# Shaping a nanobody against ComFB

Our target was the late competence development protein ComFB, from Oceanospirillales.

Target sequence: MTIEADIKNFYENLVVEELYQKNQQQLFETSELEDIACVALNHLPPRYYRHSVDMAFYLSRQELGEMRKKVEEAVEIGIKVVSEKKR

Starting nanobody, numbered sequentially along the chain: QVQLVESGGALVQPGGSLRLSCAASGFTVSDNYIRWYRQAPGKEREWVAGMLGRLDRTSYEDSVKGRFTISRDDARNTVYLQMNSLKPEDTAVYYCNVFVYTHYWGQGTQVTVSS

Here is the predicted structure of the unmutated complex.
Amino acid sequence: MTIEADIKNFYENLVVEELYQKNQQQLFETSELEDIACVALNHLPPRYYRHSVDMAFYLSRQELGEMRKKVEEAVEIGIKVVSEKKR
Amino acid sequence: QVQLVESGGALVQPGGSLRLSCAASGFTVSDNYIRWYRQAPGKEREWVAGMLGRLDRTSYEDSVKGRFTISRDDARNTVYLQMNSLKPEDTAVYYCNVFVYTHYWGQGTQVTVSS
């Protein structure tokens, strides 16, 4: 049996959204954003869903707010890690 | 432990200049992303400028580009915001901010631009 992957981690969506907001003035290059995203996702719990499903139907406004706060802090950790690695 | 102390706020006339200081302790400014925010009466706190650690990369909100300059003195562990061509719209309490393992804020320093 082959399962074709249509499973995504919802935190990926939130991390991308947060990165766009924090990088509006092009402070980071693409590779740095990818590194930040990896660090951020490794500090977040998994939250899988089927990609074809609108996740907003399954989350309360309070839950989404809490997830966005965790994402904001995880992205900040990623920024710190990436900044410390650079000369 | 982690502490930020802003200073240099004053009353100035339109077109004037000020330099704000953010003295940091408990972390190294050159290893961190230091940001300036401001909050005008009745408004939400808004991001103004940021300086990314050792890369000396800076970014500015569009309305302050060309007028404000963020810089640092690593020996004093201090970040500065040089504000030139000040306008009444720049009137606000100015805060500096860092994330170490949570967000830290200073007490703020009042800038007032008025005739």

Every structure, and the effect of every edit, came from computation rather than measurement.

## CDR2 and CDR3

The first mutant was G53A, and predicted affinity turned out higher. Neither glycine nor alanine at this CDR2 position kept hold of the target, but the binder's neighbouring L52 and L55 settled against target S83, while its Y33 left target I79. Alanine restricts the backbone, so it may have steadied the loop. This became the current lead.

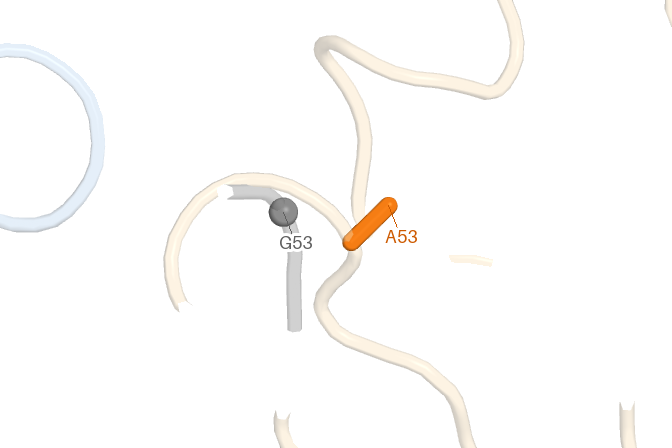
G53A, with the old side chain gray and the new one orange; target residues, blue in close-ups, are too distant to appear here. The close-ups each come from a single predicted structure, whose polar contacts are dashed; some don't hold up in repeat predictions, and the text doesn't count them.

The thing to know about H103F is that it left the predicted interaction about the same. In CDR3, histidine had hydrogen-bonded to target E72 and rested against E72 and E76. Phenylalanine gave up the bond but also reached E73, perhaps an even trade. The current lead kept histidine.

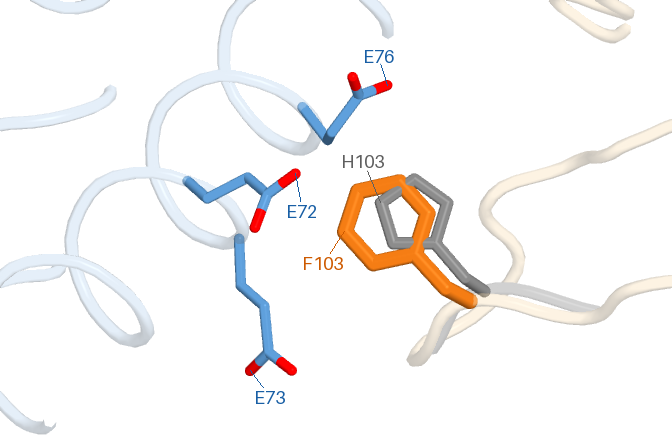
H103F beside target E72, E73 and E76.

Relative to the current lead, T58I made the modelled interaction neither stronger nor weaker. Both side chains merely grazed target L27 from CDR2, so there was probably little to gain or lose. The edit was set aside.

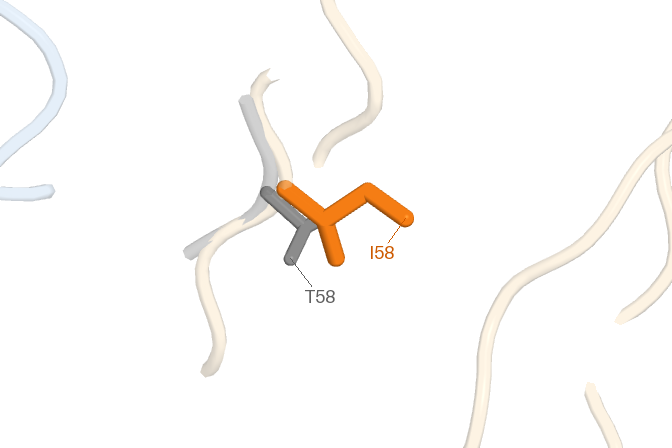
T58I, with no target residue near enough to draw.

The L55R mutant was predicted to grip the target about as tightly as the current lead. Leucine had lain against target S83 and K86. Arginine formed a salt bridge with E32, hydrogen-bonded to the backbone of V82 and K85, and leaned on R87. Polar groups must shed water to pair up, which may explain why these bonds brought no net gain. Leucine stayed.

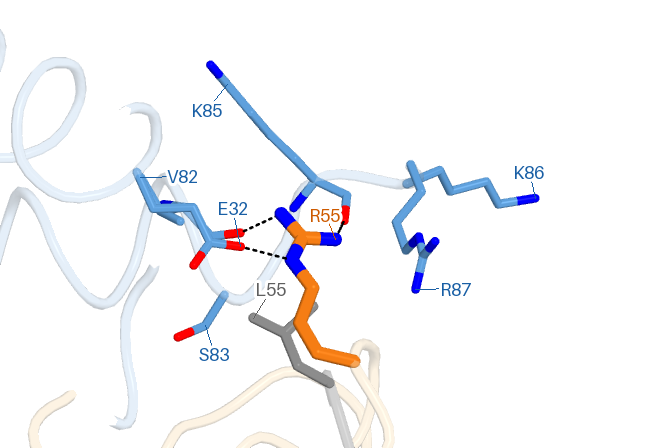
L55R among target E32, V82, S83, K85, K86 and R87.

H103R seemed to leave computed complex formation unaffected. Arginine replaced histidine's hydrogen bond with salt bridges to target E72 and E76, while binder F99 lost touch with target I77. Matching the acidic patch's charge apparently offered no overall advantage here, and the edit was dropped.

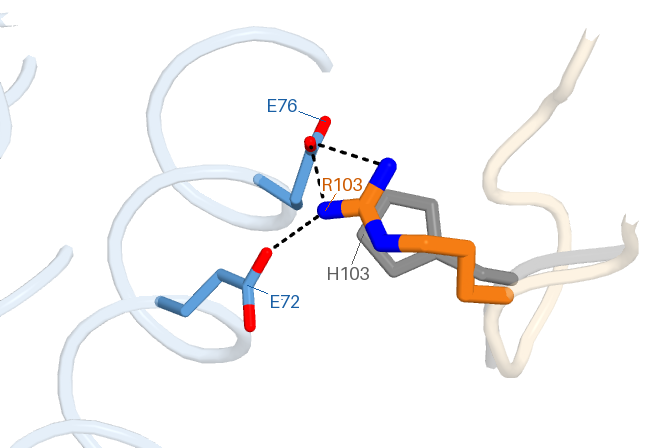
H103R beside target E72 and E76.

## Around target E76 and E32

The F99N mutant, set against the current lead, was a far weaker binder in the prediction. The CDR3 phenylalanine had covered E73, E76 and I77 on a target helix. With small, polar asparagine, the binder could not be placed reliably, suggesting that the broad nonpolar ring mattered even among acidic residues.

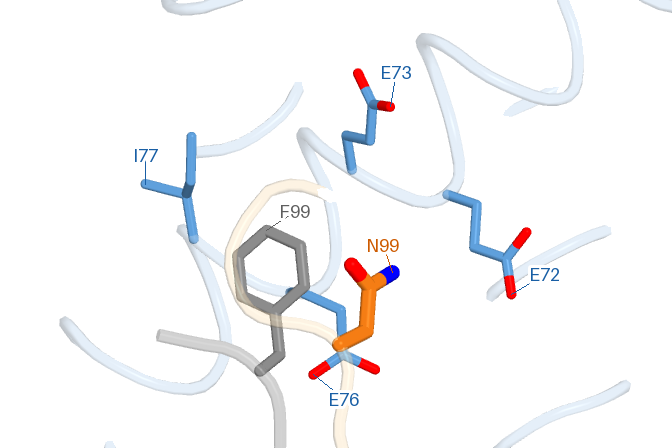
F99N with target E72, E73, E76 and I77.

Predicted affinity following R35W turned out much lower. This CDR1 arginine had formed a salt bridge with target E76, despite sitting near the target's positive K22. Tryptophan gave no dependable pose; the lost charge, the added bulk or both may have been responsible.

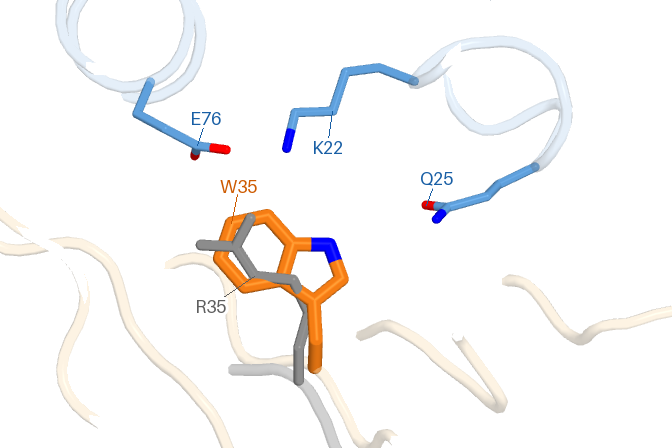
R35W with target K22, Q25 and E76.

What R57L did was greatly weaken the modelled interaction. From CDR2, arginine had rested on target L27, hydrogen-bonded to its backbone and paired with E32, although the like-charged K86 lay close. Leucine's side chain could supply neither polar bond, a plausible reason why the binding arrangement became uncertain.

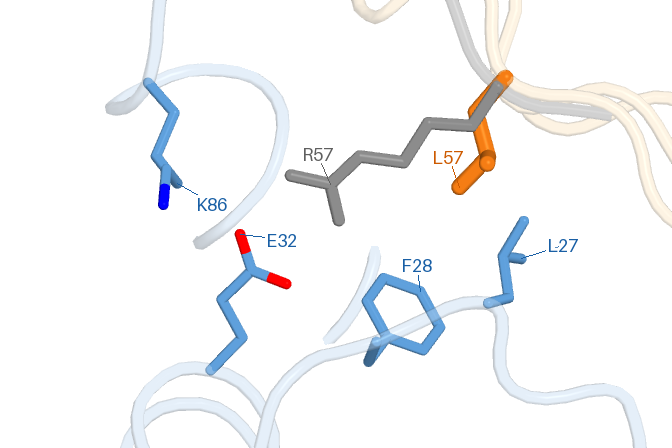
R57L laid onto the earlier design's pose, with target L27, F28, E32 and K86.

Relative to the current lead, R54G/R57K/S59H made the predicted interaction weaker. The binder sat differently on the target. Its position 54 lost contact with target E84, its lysine 57 lay against E76 instead of L27 and E32, and its position 59 moved from target Q25 to a hydrogen bond with E76. With three CDR2 edits and a changed pose, no single edit could take the blame.

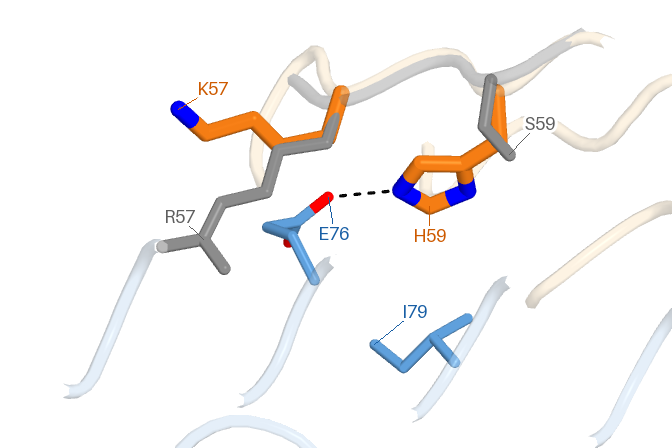
R57K/S59H near target E76 and I79, with the old binder laid onto the new pose.

The R57Y mutant was expected to grip the target far less tightly, and no trustworthy complex emerged. Tyrosine could offer a ring and a hydroxyl, but no positive charge for target E32. Size and hydrogen bonding alone apparently could not replace arginine.

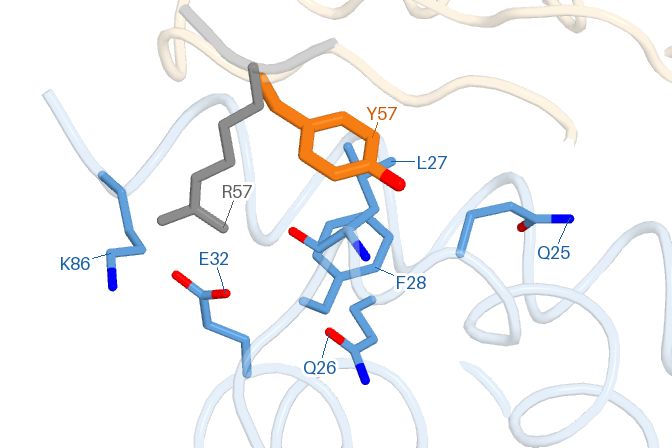
R57Y laid onto the earlier design's pose, with target residues including L27, F28, E32 and K86.

Against the current lead, R54K/R57N/T58S seemed to strongly disfavor computed complex formation. The old residues had touched target E84, E32 and L27; the new ones could not be located with confidence. Losing binder R57 was the likeliest cause, given the single edits there, though this mutant did not isolate it.

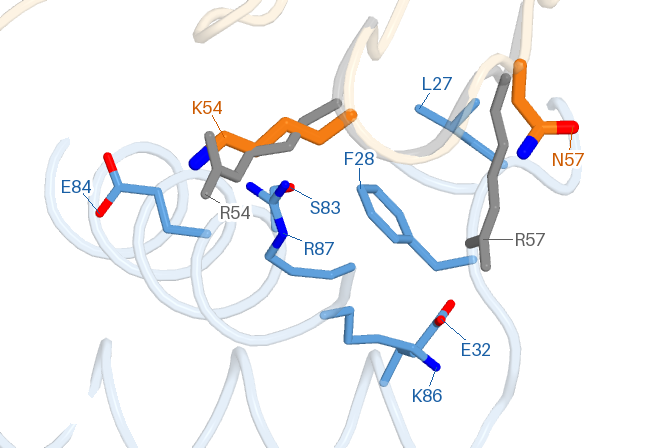
R54K/R57N laid onto the earlier design's pose, with target residues including L27, E32, E84 and R87.

## Along the target's C-terminal helix

The L55F mutant, set against the current lead, was a weaker predicted binder. Phenylalanine kept leucine's contact with target S83 but lost K86, and binder L52 slipped off S83. Since flexible arginine had been tolerated here, the rigid ring's shape may have been the difficulty.

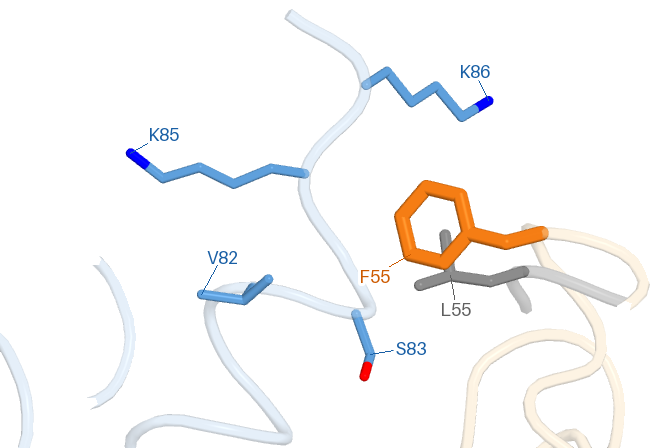
L55F beside target V82, S83, K85 and K86.

Computed affinity following R35N came out far lower, with no reliable placement of the binder. Short, neutral asparagine could not reproduce the salt bridge to target E76. Both a large and a small replacement had now fared badly, pointing toward arginine's charge and reach.

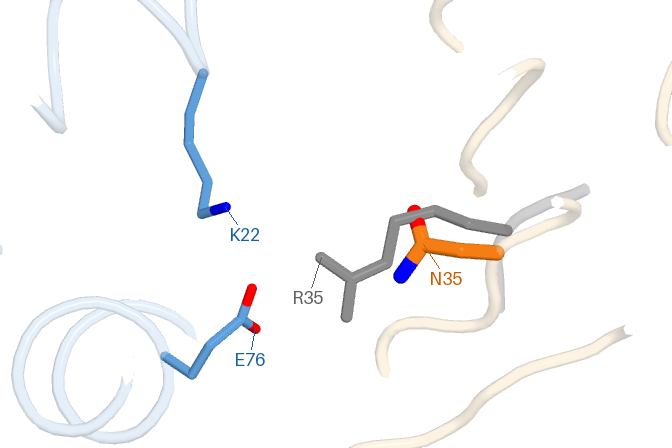
R35N with target K22 and E76.

The thing to know about Y33E is that it weakened the predicted interaction. The CDR1 tyrosine had rested on target L27. Glutamate lost that contact and brought a negative charge near target E76, probably exchanging useful nonpolar contact for repulsion.

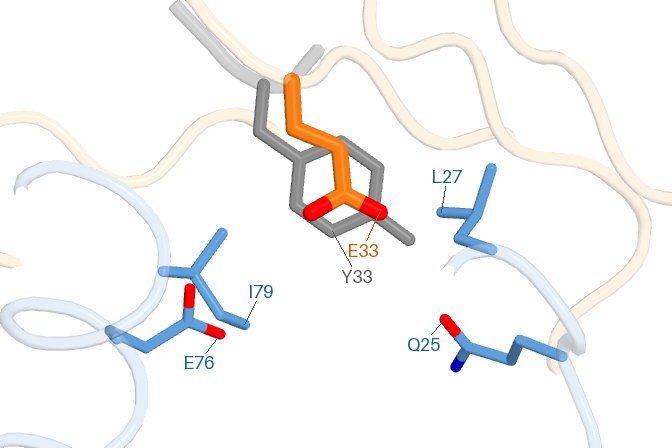
Y33E among target Q25, L27, E76 and I79.

Relative to the current lead, F99L made the modelled interaction much weaker. No convincing pose replaced the one with phenylalanine across target E73, E76 and I77. Leucine is also hydrophobic, so the ring's size or flatness seemed to matter. The current lead still carried only G53A.

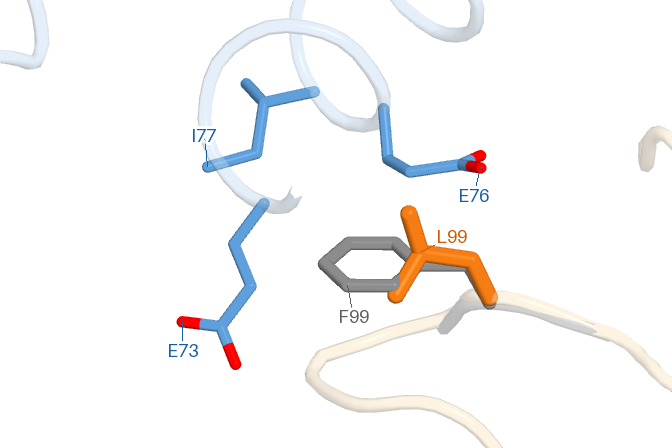
F99L laid onto the earlier design's pose, with target E73, E76 and I77.

The R54I mutant was predicted to grip the target more tightly. Arginine had touched target E84 but stood near the positive R87. Isoleucine nestled against S83, E84 and R87, and binder D31 gained a salt bridge to R87. Removing repulsion may have outweighed the contacts lost between binder L52 and target S83, and binder F99 and target I77. G53A/R54I became the current lead.

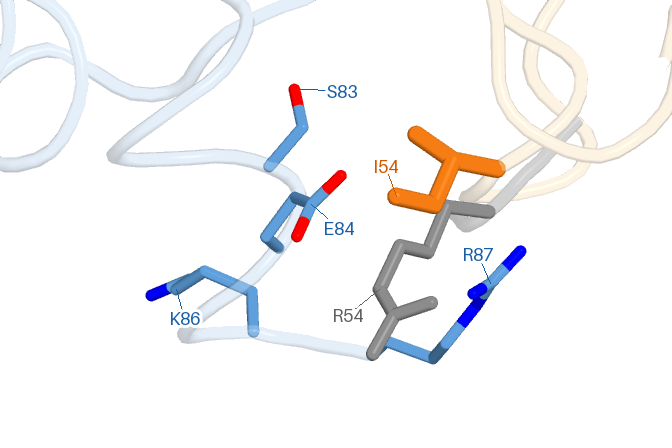
R54I beside target S83, E84, K86 and R87.

## Across the three CDRs

Relative to that lead, Y33F/T58I/H103F seemed to favor complex formation in the prediction. Binder F33 lay on target L27 and I79, as tyrosine had in that lead; I58 still only brushed L27; and F103 again traded a hydrogen bond to E72 for contact with E73. Binder R35 gained a hydrogen bond to target Q24 and, along with framework W47, met target K22. T58I and H103F had each been neutral on an earlier lead, but Y33F was never tried alone, so the credit belonged to the combination. All three were carried forward.

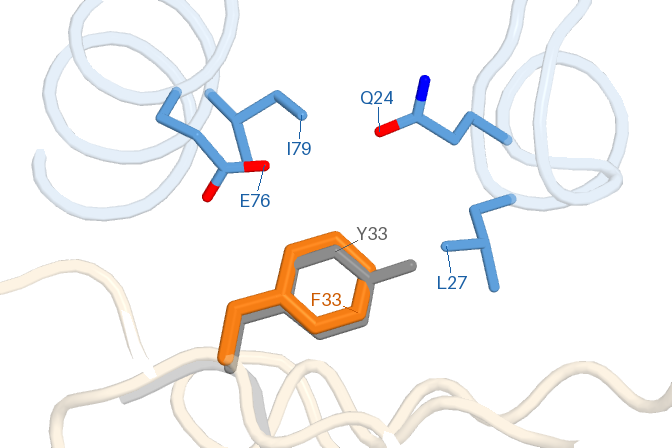
Y33F among target Q24, L27, E76 and I79.

The D31T/F33Y/F103Y mutant, set against the current lead, was computed to be a weaker binder. In CDR1, threonine lost aspartate's salt bridge to target R87 and its backbone hydrogen bond to K80. Binder Y33 retained target L27 and I79, while Y103 hydrogen-bonded to E76 but left E72 and E73. Binder R35 also lost its bond to target Q24. Any of these losses could have contributed, and none of the edits was kept.

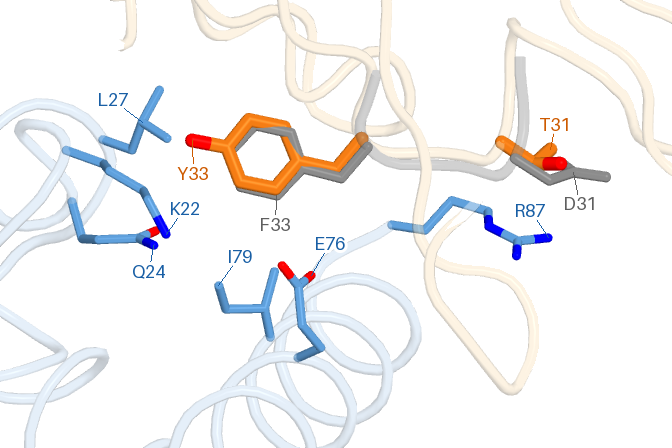
D31T/F33Y with target K22, Q24, L27, E76, I79 and R87.

## The whole interface

The best design was G53A/R54I with Y33F/T58I/H103F. It was predicted to bind far better than the starting nanobody, with a confidently modelled interface.

Final sequence: QVQLVESGGALVQPGGSLRLSCAASGFTVSDNFIRWYRQAPGKEREWVAGMLAILDRISYEDSVKGRFTISRDDARNTVYLQMNSLKPEDTAVYYCNVFVYTFYWGQGTQVTVSS

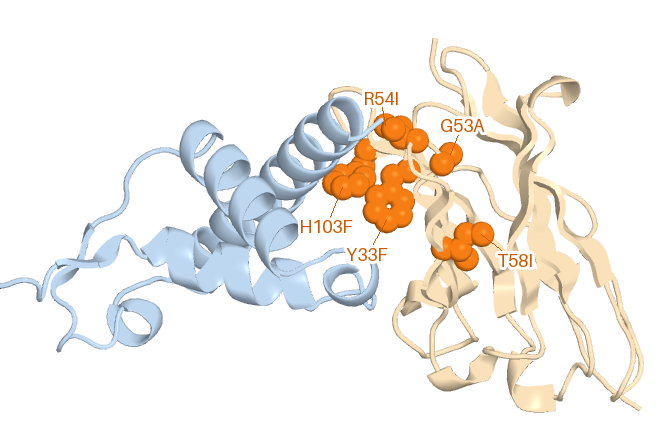
The whole final complex, with the target pale blue, the binder pale orange and side chains that differ from the start as orange spheres.

So what did ComFB want from a binder? The predictions favored three anchors: R35 pairing with target E76, R57 linking target E32 and the L27 backbone, and F99 covering target E73, E76 and I77. Every single replacement tried at these positions sharply lowered predicted binding.

Around those anchors, they favored alanine at binder position 53, nonpolar isoleucine at 54 against target S83, E84 and R87, and leucine or arginine over phenylalanine at 55. An acidic D31 facing target R87, and F33 over target L27 and I79, were supported only by combined edits. Binder positions 58 and 103 were more forgiving.

The predictions argued against disturbing the anchors, and against placing like charges together, as with glutamate at 33 near target E76 or arginine at 54 near target R87. Extra salt bridges from binder positions 55 and 103 brought no predicted gain on their own.